# Mutating a nanobody against a viral CARD domain

The target was a CARD domain-containing protein from Lymphocystivirus, possibly a single domain of it: MRTMNDVDILFKNRVMFIGNLSLSVINGLLDRLLEVKVFTESELEYCNEELKTKSDKIRFLVDSCRNKGNIASNIFLRVLYKLDNDVFSMIKF

The starting binder was a 118-residue nanobody (VHH): QVQLVESGGGLVQAGGSLRLSCAASRSVTNINLMGWYRQAPGKQRELVADILIHGSAEYADSVKGRFTIARDNAKNTAYLQMNSLKPEDTAVYYCNADARGGSGIELWGQGTQVTVSS

Structure prediction before any mutation:
């Protein structure tokens, strides 16, 4: 039986994240992903300037982390744990 | 109240191994994070390793490749396997747990001495 990896965890919880993530968590994710060079400055700029709704920013973050792989998806989950433990506790694993 | 019970410390020669255990009580089922910090004499307490409820582990750079953290969620227990020990690993090791089910409870063990001799 296959153990669910962080990419799959992000997908399973995509709708919950869209409904519950705050702007401060979104900004924290962007900052950390840039710091560790998973995201480029262009990706931050795109998210901050081209995406107009919080929901679209969350979709971009979740989908981009999943597409970049398990390391990026793990960073997402770790930042979420640190910034919003209540939402982290809602995750279905 | 959730309590942390630590075990496994001691004296070991350089190159040796030790395994630390930290058990949390069964009264709390949502322990999102478990891990260890260490404090050597005259130094600040530093993170050694932690592990999230789903098995995602992180390590300090100084222990990567030598230490492995694991957890058994059925027993609310974390384990730190410490291999290839060095004198600079000498410290008091403290278990830490975030027993949040939305409550914000942070727990610390009383610490266990690890001493690595030449």
């Amino acid at each position: 039986m296959r153990t669910m990896n962080d990419v799959d965890i992000l997908f399973k919880n995509r709708v919950m994240f869209i409904g519950n993530l705050s702007l401060s968590v979104i900004n924290g994710l962007l900052d950390r992903l840039l710091e560790v060079k998973v995201f480029t400055e262009s990706e931050l700029e795109y998210c901050n300037e081209e995406l107009k709704t919080k929901s679209d920013k969350i979709r971009f973050l979740v989908d981009s982390c999943r597409n970049k792989g398990n390391i990026a998806s793990n960073i997402f989950l770790r930042v979420l744990y640190k910034l919003d433990n209540d939402v982290f506790s809602m995750i279905k694993f | 109240q959730v309590q942390l019970v630590e075990s496994g410390g001691g004296l070991v020669q350089a190159g040796g191994s030790l395994r630390l255990s930290c058990a949390a009580s069964r009264s709390v089922t949502n322990i999102n994070l478990m891990g260890w910090y260490r404090q050597a004499p005259g130094k600040q307490r530093e993170l050694v390793a932690d592990i999230l409820i789903h098995g995602s582990a992180e390590y300090a750079d100084s222990v990567k490749g030598r230490f492995t953290i694991a957890r058994d969620n059925a027993k609310n227990t974390a384990y730190l396997q410490m291999n290839s020990l060095k004198p600079e690993d000498t410290a008091v090791y403290y278990c830490n747990a975030d027993a949040r089910g939305g409550s914000g409870i942070e727990l610390w063990g009383q610490g266990t001495q690890v001493t690595v001799s030449s």

Residues are numbered sequentially along each chain. Nothing here was measured in the lab: all structures and binding effects are computational predictions.

## The site

The nanobody sat on a mostly helical surface. There the target offered the aromatic rings of Tyr81, Phe88 and Phe93, the positive charge of Arg78, and polar residues including Asp6, Asn74, Asn85 and Ser89.

Of the nanobody's three binding loops, CDR2 gathered around target Arg78 and reached the aromatics, while CDR1 and CDR3 met target Tyr81 and Asn85. Every mutation was made in the nanobody, and each variant was built on and compared with the best design so far, called the template.

## N32Y+L52S

Asn32 in CDR1 lay against target Tyr81 and Phe88 and hydrogen-bonded to target Asn85 and Ser89. Leu52 in CDR2 touched the same rings and target Arg78. Judged against the template, N32Y+L52S greatly diminished predicted binding.

No reliable binding pose emerged. Tyrosine may have crowded a polar spot, and serine may have left the rings uncovered, but the two effects could not be separated.

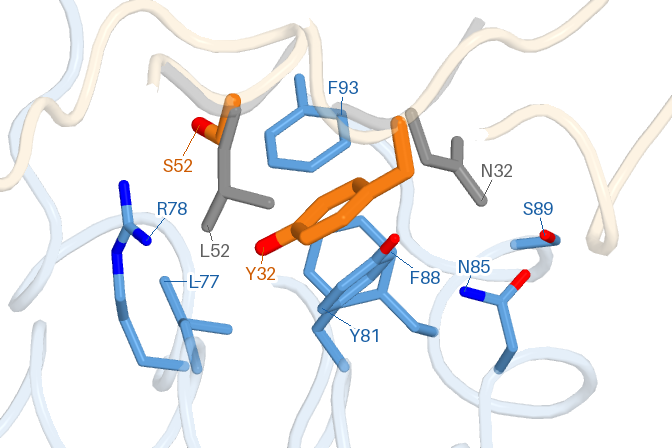
N32Y+L52S laid onto the template's pose near target Arg78, Tyr81, Asn85 and Phe88, with old side chains in gray, new ones in orange and target residues in blue. Each close-up shows one of several predicted models, with close polar atoms joined by dashes; the text follows the consensus of the predictions, so the two can differ.

## S56G

Ser56 in CDR2 hydrogen-bonded to target Asn74 and, through its backbone, to target Arg78. The predicted affinity of S56G was far lower than the template's.

Glycine kept the backbone bond but lost the one to Asn74. Elsewhere, binder Asp50 gained a backbone bond to target Arg78, while binder Asn32 and Asp98 lost their bonds to target Ser89 and Asn85, respectively. A more flexible loop without the hydroxyl probably let the interface shift.

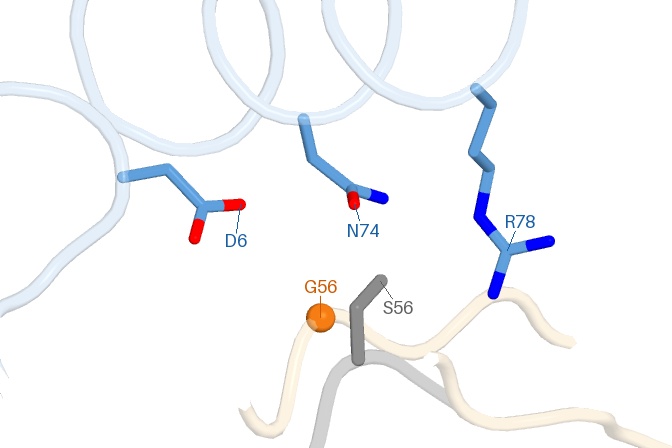
S56G beside target Asp6, Asn74 and Arg78.

## D98Y

Asp98 in CDR3 rested on target Tyr81 and hydrogen-bonded to it and to target Asn85. When D98Y was modeled, the complex was strongly destabilized.

The variant could not be placed with confidence. A broad, rigid ring may not fit beside Tyr81.

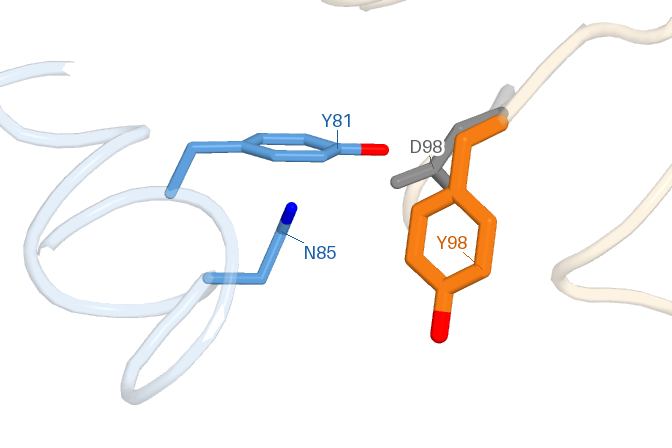
D98Y laid onto the template's pose, with target Tyr81 and Asn85.

## A57G+E58L

In CDR2, Ala57 only grazed target Arg78, whereas Glu58 lay along it and formed a salt bridge. The A57G+E58L variant showed much poorer predicted binding.

Its position on the target was uncertain. Leucine cannot pair with arginine's charge, a plausible cause, although glycine may also have loosened the backbone.

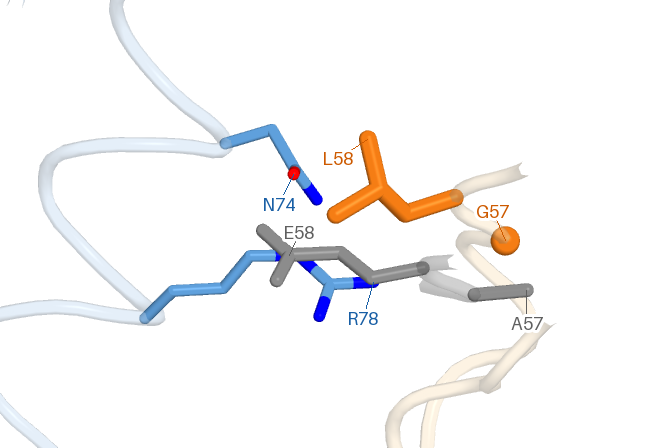
A57G+E58L near target Asn74 and Arg78.

## S56Y

This mutation put a large ring in place of the serine bonded to target Asn74 and Arg78. Making S56Y sent predicted binding sharply down.

No dependable pose was found. Tyrosine has a hydroxyl too, but holds it much farther from the backbone, probably too far to stand in for serine's.

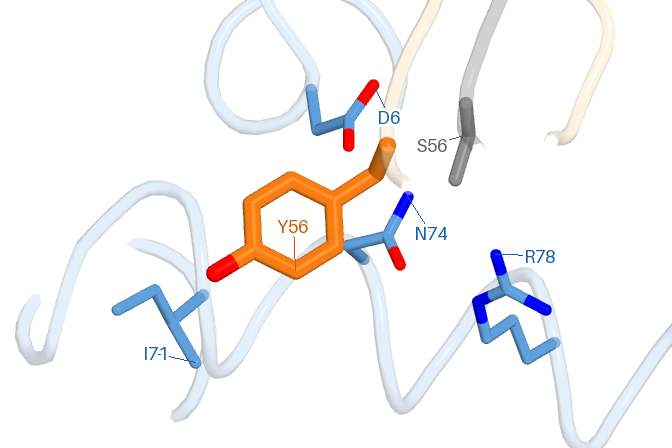
S56Y with target Asp6, Ile71, Asn74 and Arg78.

## L52W

Binder Leu52 was nestled among target Arg78, Tyr81 and Phe88. Compared with the template, L52W conferred much weaker predicted binding.

The complex had no well-defined arrangement. Tryptophan can pair well with aromatics and arginine, but this space may only have had room for something of leucine's size.

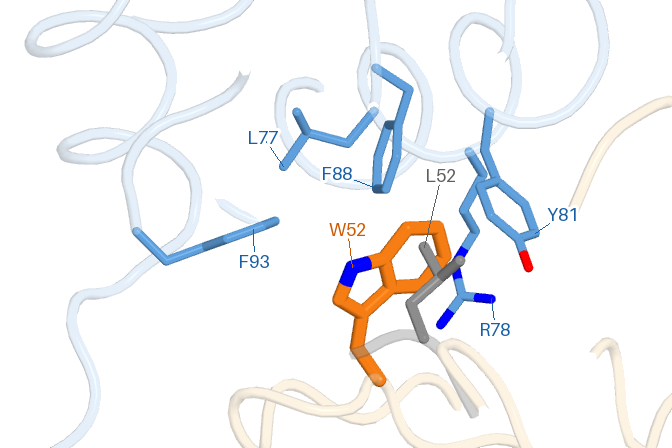
L52W among target Leu77, Arg78, Tyr81, Phe88 and Phe93.

## I51L

Ile51 in CDR2 made only glancing contact with target Arg78. Variant I51L had far lower computed affinity than the template.

It gave no trustworthy pose, and the contacts did not explain so large an effect. Isoleucine's branch near the backbone might help hold CDR2 in shape.

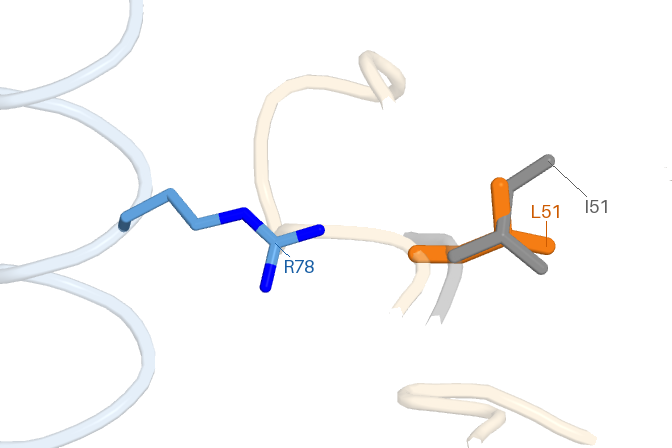
I51L laid onto the template's pose near target Arg78.

## E58R

This mutation reversed the charge of binder Glu58, a salt-bridge partner of target Arg78. In the model, E58R severely destabilized the complex.

The nanobody found no convincing placement. An attraction had likely become a repulsion between arginines, and as with leucine at this position, the acid was gone.

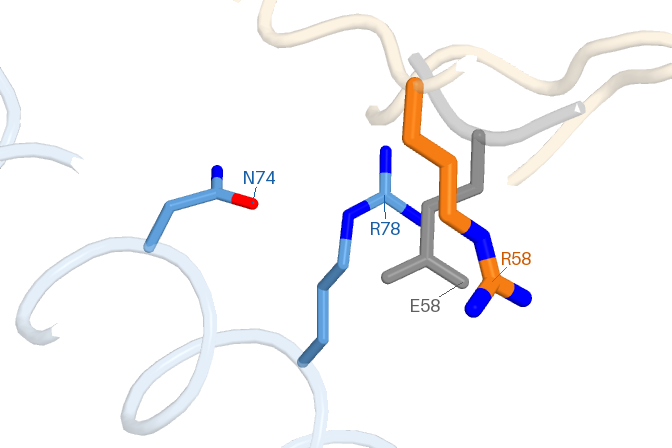
E58R with target Asn74 and Arg78.

## S56E

Here binder Ser56, with its bonds to target Asn74 and Arg78, became a longer, acidic residue. The S56E variant showed far poorer binding in the prediction.

Its pose was unresolved. Another acid near Arg78 might look attractive, but glutamate was perhaps too long, or was repelled by binder Glu58 or target Asp6.

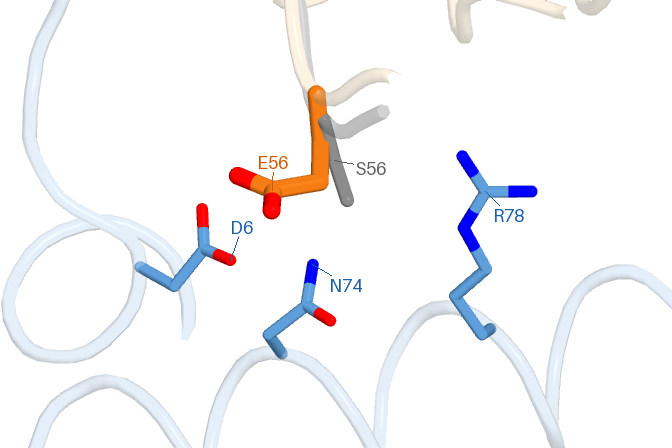
S56E near target Asp6, Asn74 and Arg78.

## D98R+G102S

In CDR3, Asp98 hydrogen-bonded to target Tyr81 and Asn85, and Gly102 just brushed target Asp86. With D98R+G102S, predicted binding went up, and this variant became the template.

Binder Arg98 gave up those hydrogen bonds and lay against Tyr81 and Asn85 instead. The loop also gained backbone hydrogen bonds, from binder Ala99, Gly101 and Ser102 to target Asn85, Ser89 and Asp86, respectively. CDR3 seemed to settle more closely on the helix, though this variant could not assign the credit to either mutation.

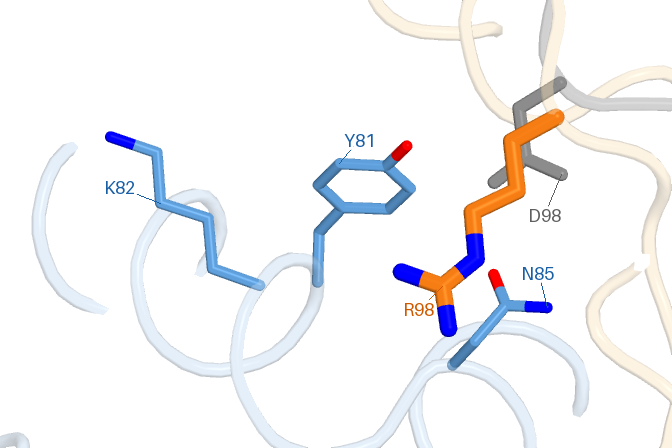
D98R beside target Tyr81, Lys82 and Asn85.

## H54S

His54 in CDR2 hydrogen-bonded to target Asp6 and pressed against target Ile9 and Phe93. Judged against the new template, H54S greatly reduced predicted binding.

No clear pose remained. Histidine supplied both a polar group and a flat packing surface, and serine was probably too small to do both jobs.

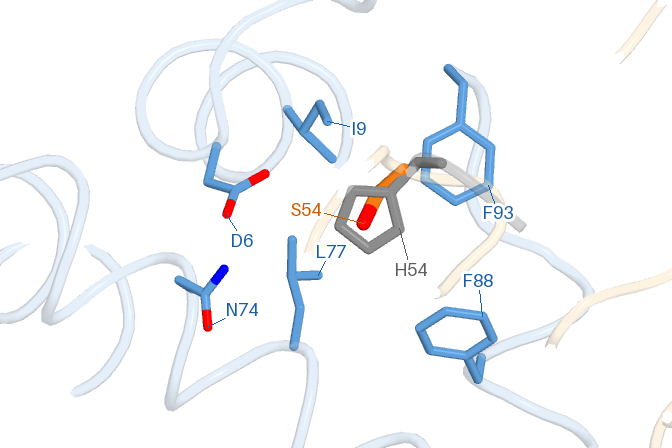
H54S with target Asp6, Ile9, Leu77 and Phe93.

## R98S

This mutation shortened binder Arg98, which lay across target Tyr81 and Asn85. The predicted affinity of R98S was lower than the template's.

Serine hydrogen-bonded to Tyr81, but the packing disappeared, as did the backbone bond from binder Ala99 to target Asn85. With binder Ser102 still present, this suggested that arginine's long side chain contributed in its own right.

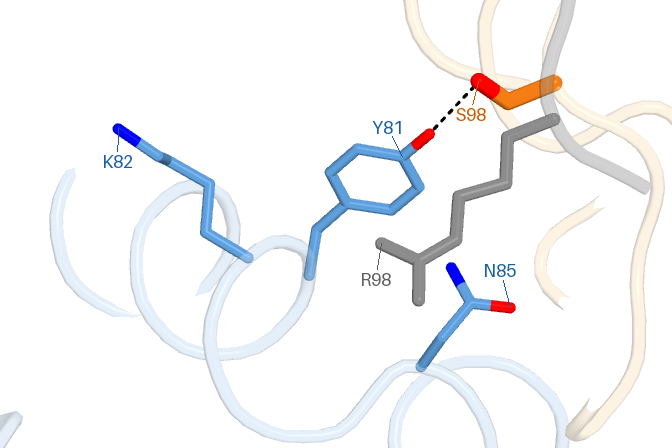
R98S near target Tyr81, Lys82 and Asn85.

## L33Y

Leu33 in CDR1 leaned on target Tyr81. When L33Y was modeled, the complex was stabilized, and the mutation joined the template.

The new tyrosine touched the same residue and picked up no other partner. Its flat ring may simply have matched Tyr81 better than a branched leucine did.

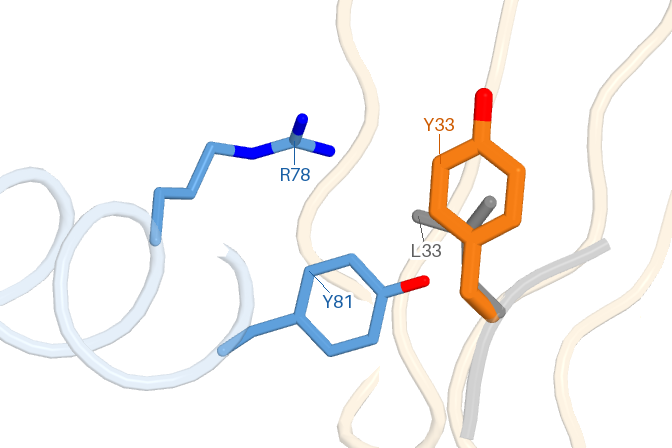
L33Y beside target Arg78 and Tyr81.

## S56N

In this template, binder Ser56 hydrogen-bonded to target Asn74 and Arg78, in addition to its backbone bond to Arg78. The S56N variant showed poorer predicted binding.

Asparagine kept all of those bonds, so the contacts did not account for the drop. Taken with the glycine, tyrosine and glutamate variants, it suggested a position suited to a very small polar side chain.

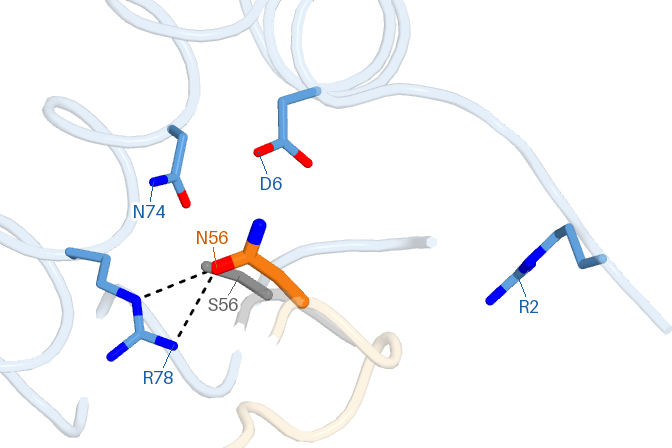
S56N with target Arg2, Asp6, Asn74 and Arg78.

## R98H

Here a compact ring replaced the binder arginine resting on target Tyr81 and Asn85. Making R98H brought predicted binding down.

Like serine, histidine formed a hydrogen bond to Tyr81 but lost the packing. Extended contact along the helix appeared to be worth more than that bond.

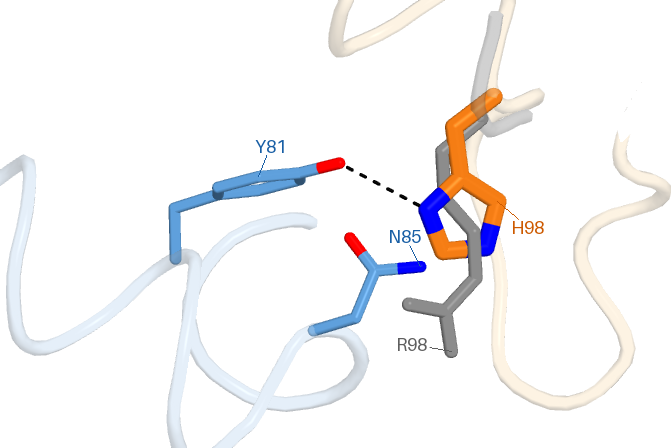
R98H beside target Tyr81 and Asn85.

## G101Y

Gly101 in CDR3 used its backbone to hydrogen-bond to target Asn85 and Ser89. Relative to the template, G101Y conferred greatly diminished binding in the model.

Tyrosine lost those bonds and only skimmed target Asp86. Binder Arg98 came away from target Tyr81 and Asn85, and binder His54 lost its bond to target Asp6 while gaining contact with target Phe88. Glycine probably allowed a close approach or a backbone turn that tyrosine could not.

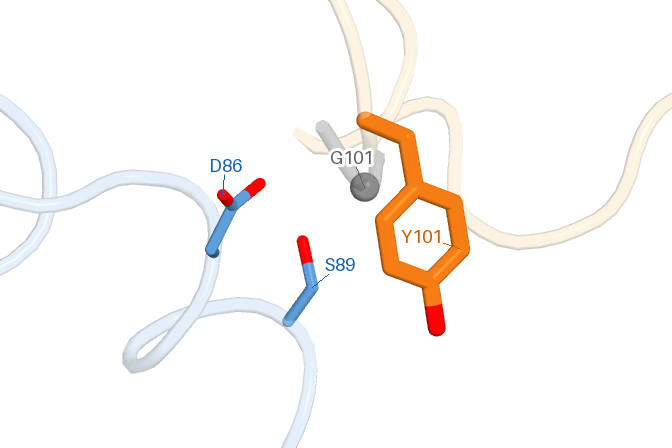
G101Y near target Asp86 and Ser89.

## I31P

Ile31 in CDR1 had no consistent contact with the target. Variant I31P had higher predicted affinity than the template and replaced it.

Proline made no lasting contact either, so direct interactions did not explain the gain. Its restricted backbone may have steadied the loop carrying binder Asn32 and Tyr33.

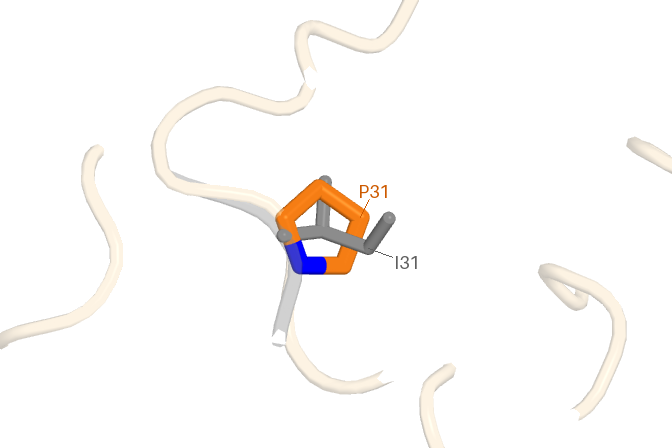
I31P, with no target residue close enough to be drawn.

## R98Y

Binder Arg98 still lay against target Tyr81 and Asn85. When R98Y was modeled, the complex was greatly destabilized.

As with D98Y, no credible pose emerged. Tyrosine had now fared badly here in two templates, supporting the idea that its bulky ring did not fit.

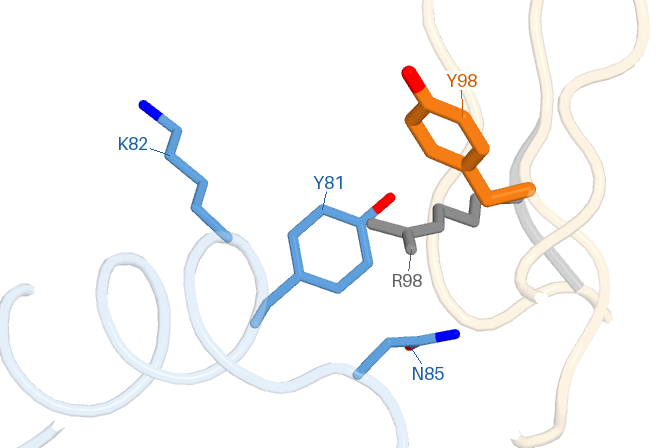
R98Y with target Tyr81, Lys82 and Asn85.

## S102R+G104E

In CDR3, Ser102 now rested against target Asp86, and Gly104 scarcely reached target Asn85. The S102R+G104E variant showed poorer computed binding.

Binder Arg102 kept the contact with Asp86 and added a salt bridge, but binder Glu104 found no steady partner, and binder Arg100 lost its packing against target Ser89. Either mutation may have reshaped the loop enough to outweigh the new charge pair.

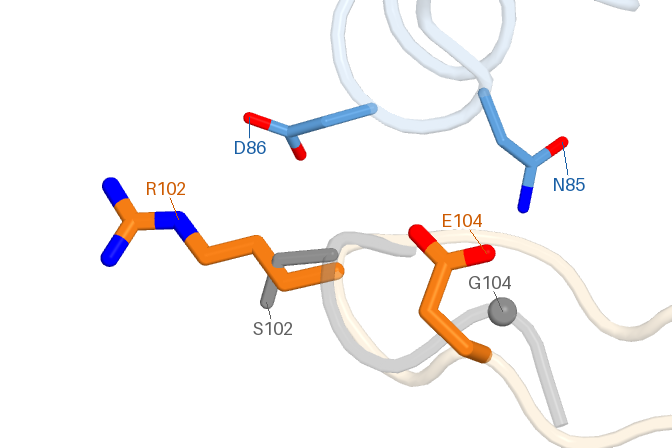
S102R+G104E near target Asn85 and Asp86.

## The resulting design: I31P+L33Y+D98R+G102S

The best design carried these four mutations. It was predicted to bind far better than the starting nanobody, and its interface was modeled with confidence.

Its sequence was: QVQLVESGGGLVQAGGSLRLSCAASRSVTNPNYMGWYRQAPGKQRELVADILIHGSAEYADSVKGRFTIARDNAKNTAYLQMNSLKPEDTAVYYCNARARGSSGIELWGQGTQVTVSS

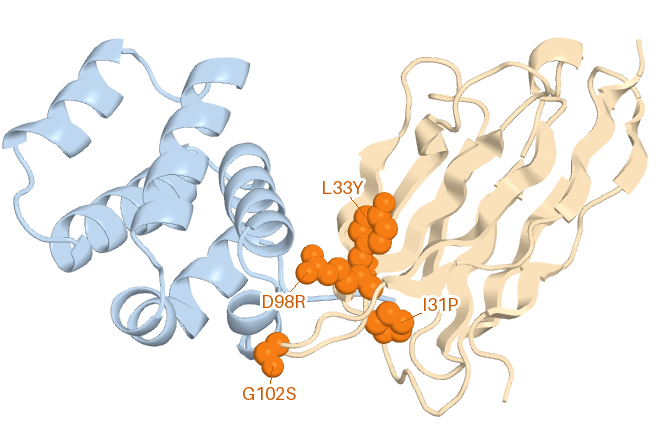
The whole final complex, with the target in pale blue, the binder in pale orange and the side chains that differ from the start as orange spheres.

## What this target wants from a binder

In CDR2, the predictions favored keeping the starting chemistry: acidic Asp50 and Glu58 against target Arg78, small polar Ser56 beside target Asn74, and medium-sized hydrophobic Leu52 and Ile53 against the target's aromatics. Binder His54 linked target Asp6 to the nonpolar surface of target Ile9, Leu77 and Phe93. Binder positions 50 and 53 were never varied, so their roles rest on modeled contacts alone.

Around target Tyr81 and Asn85, the favored binder had polar Asn32, aromatic Tyr33 and long, flexible Arg98, with Pro31 just outside the interface. Its CDR3 backbone bonded to target Asn85 and Ser89, with glycine at binder position 101.

The predictions argued against large aromatics at binder positions 52, 56, 98 and 101, against shrinking binder His54 or Ser56, and against reversing the charge at binder position 58. They also advised care with mild-looking swaps such as I51L, and with gaining a hydrogen bond or salt bridge at the cost of existing packing.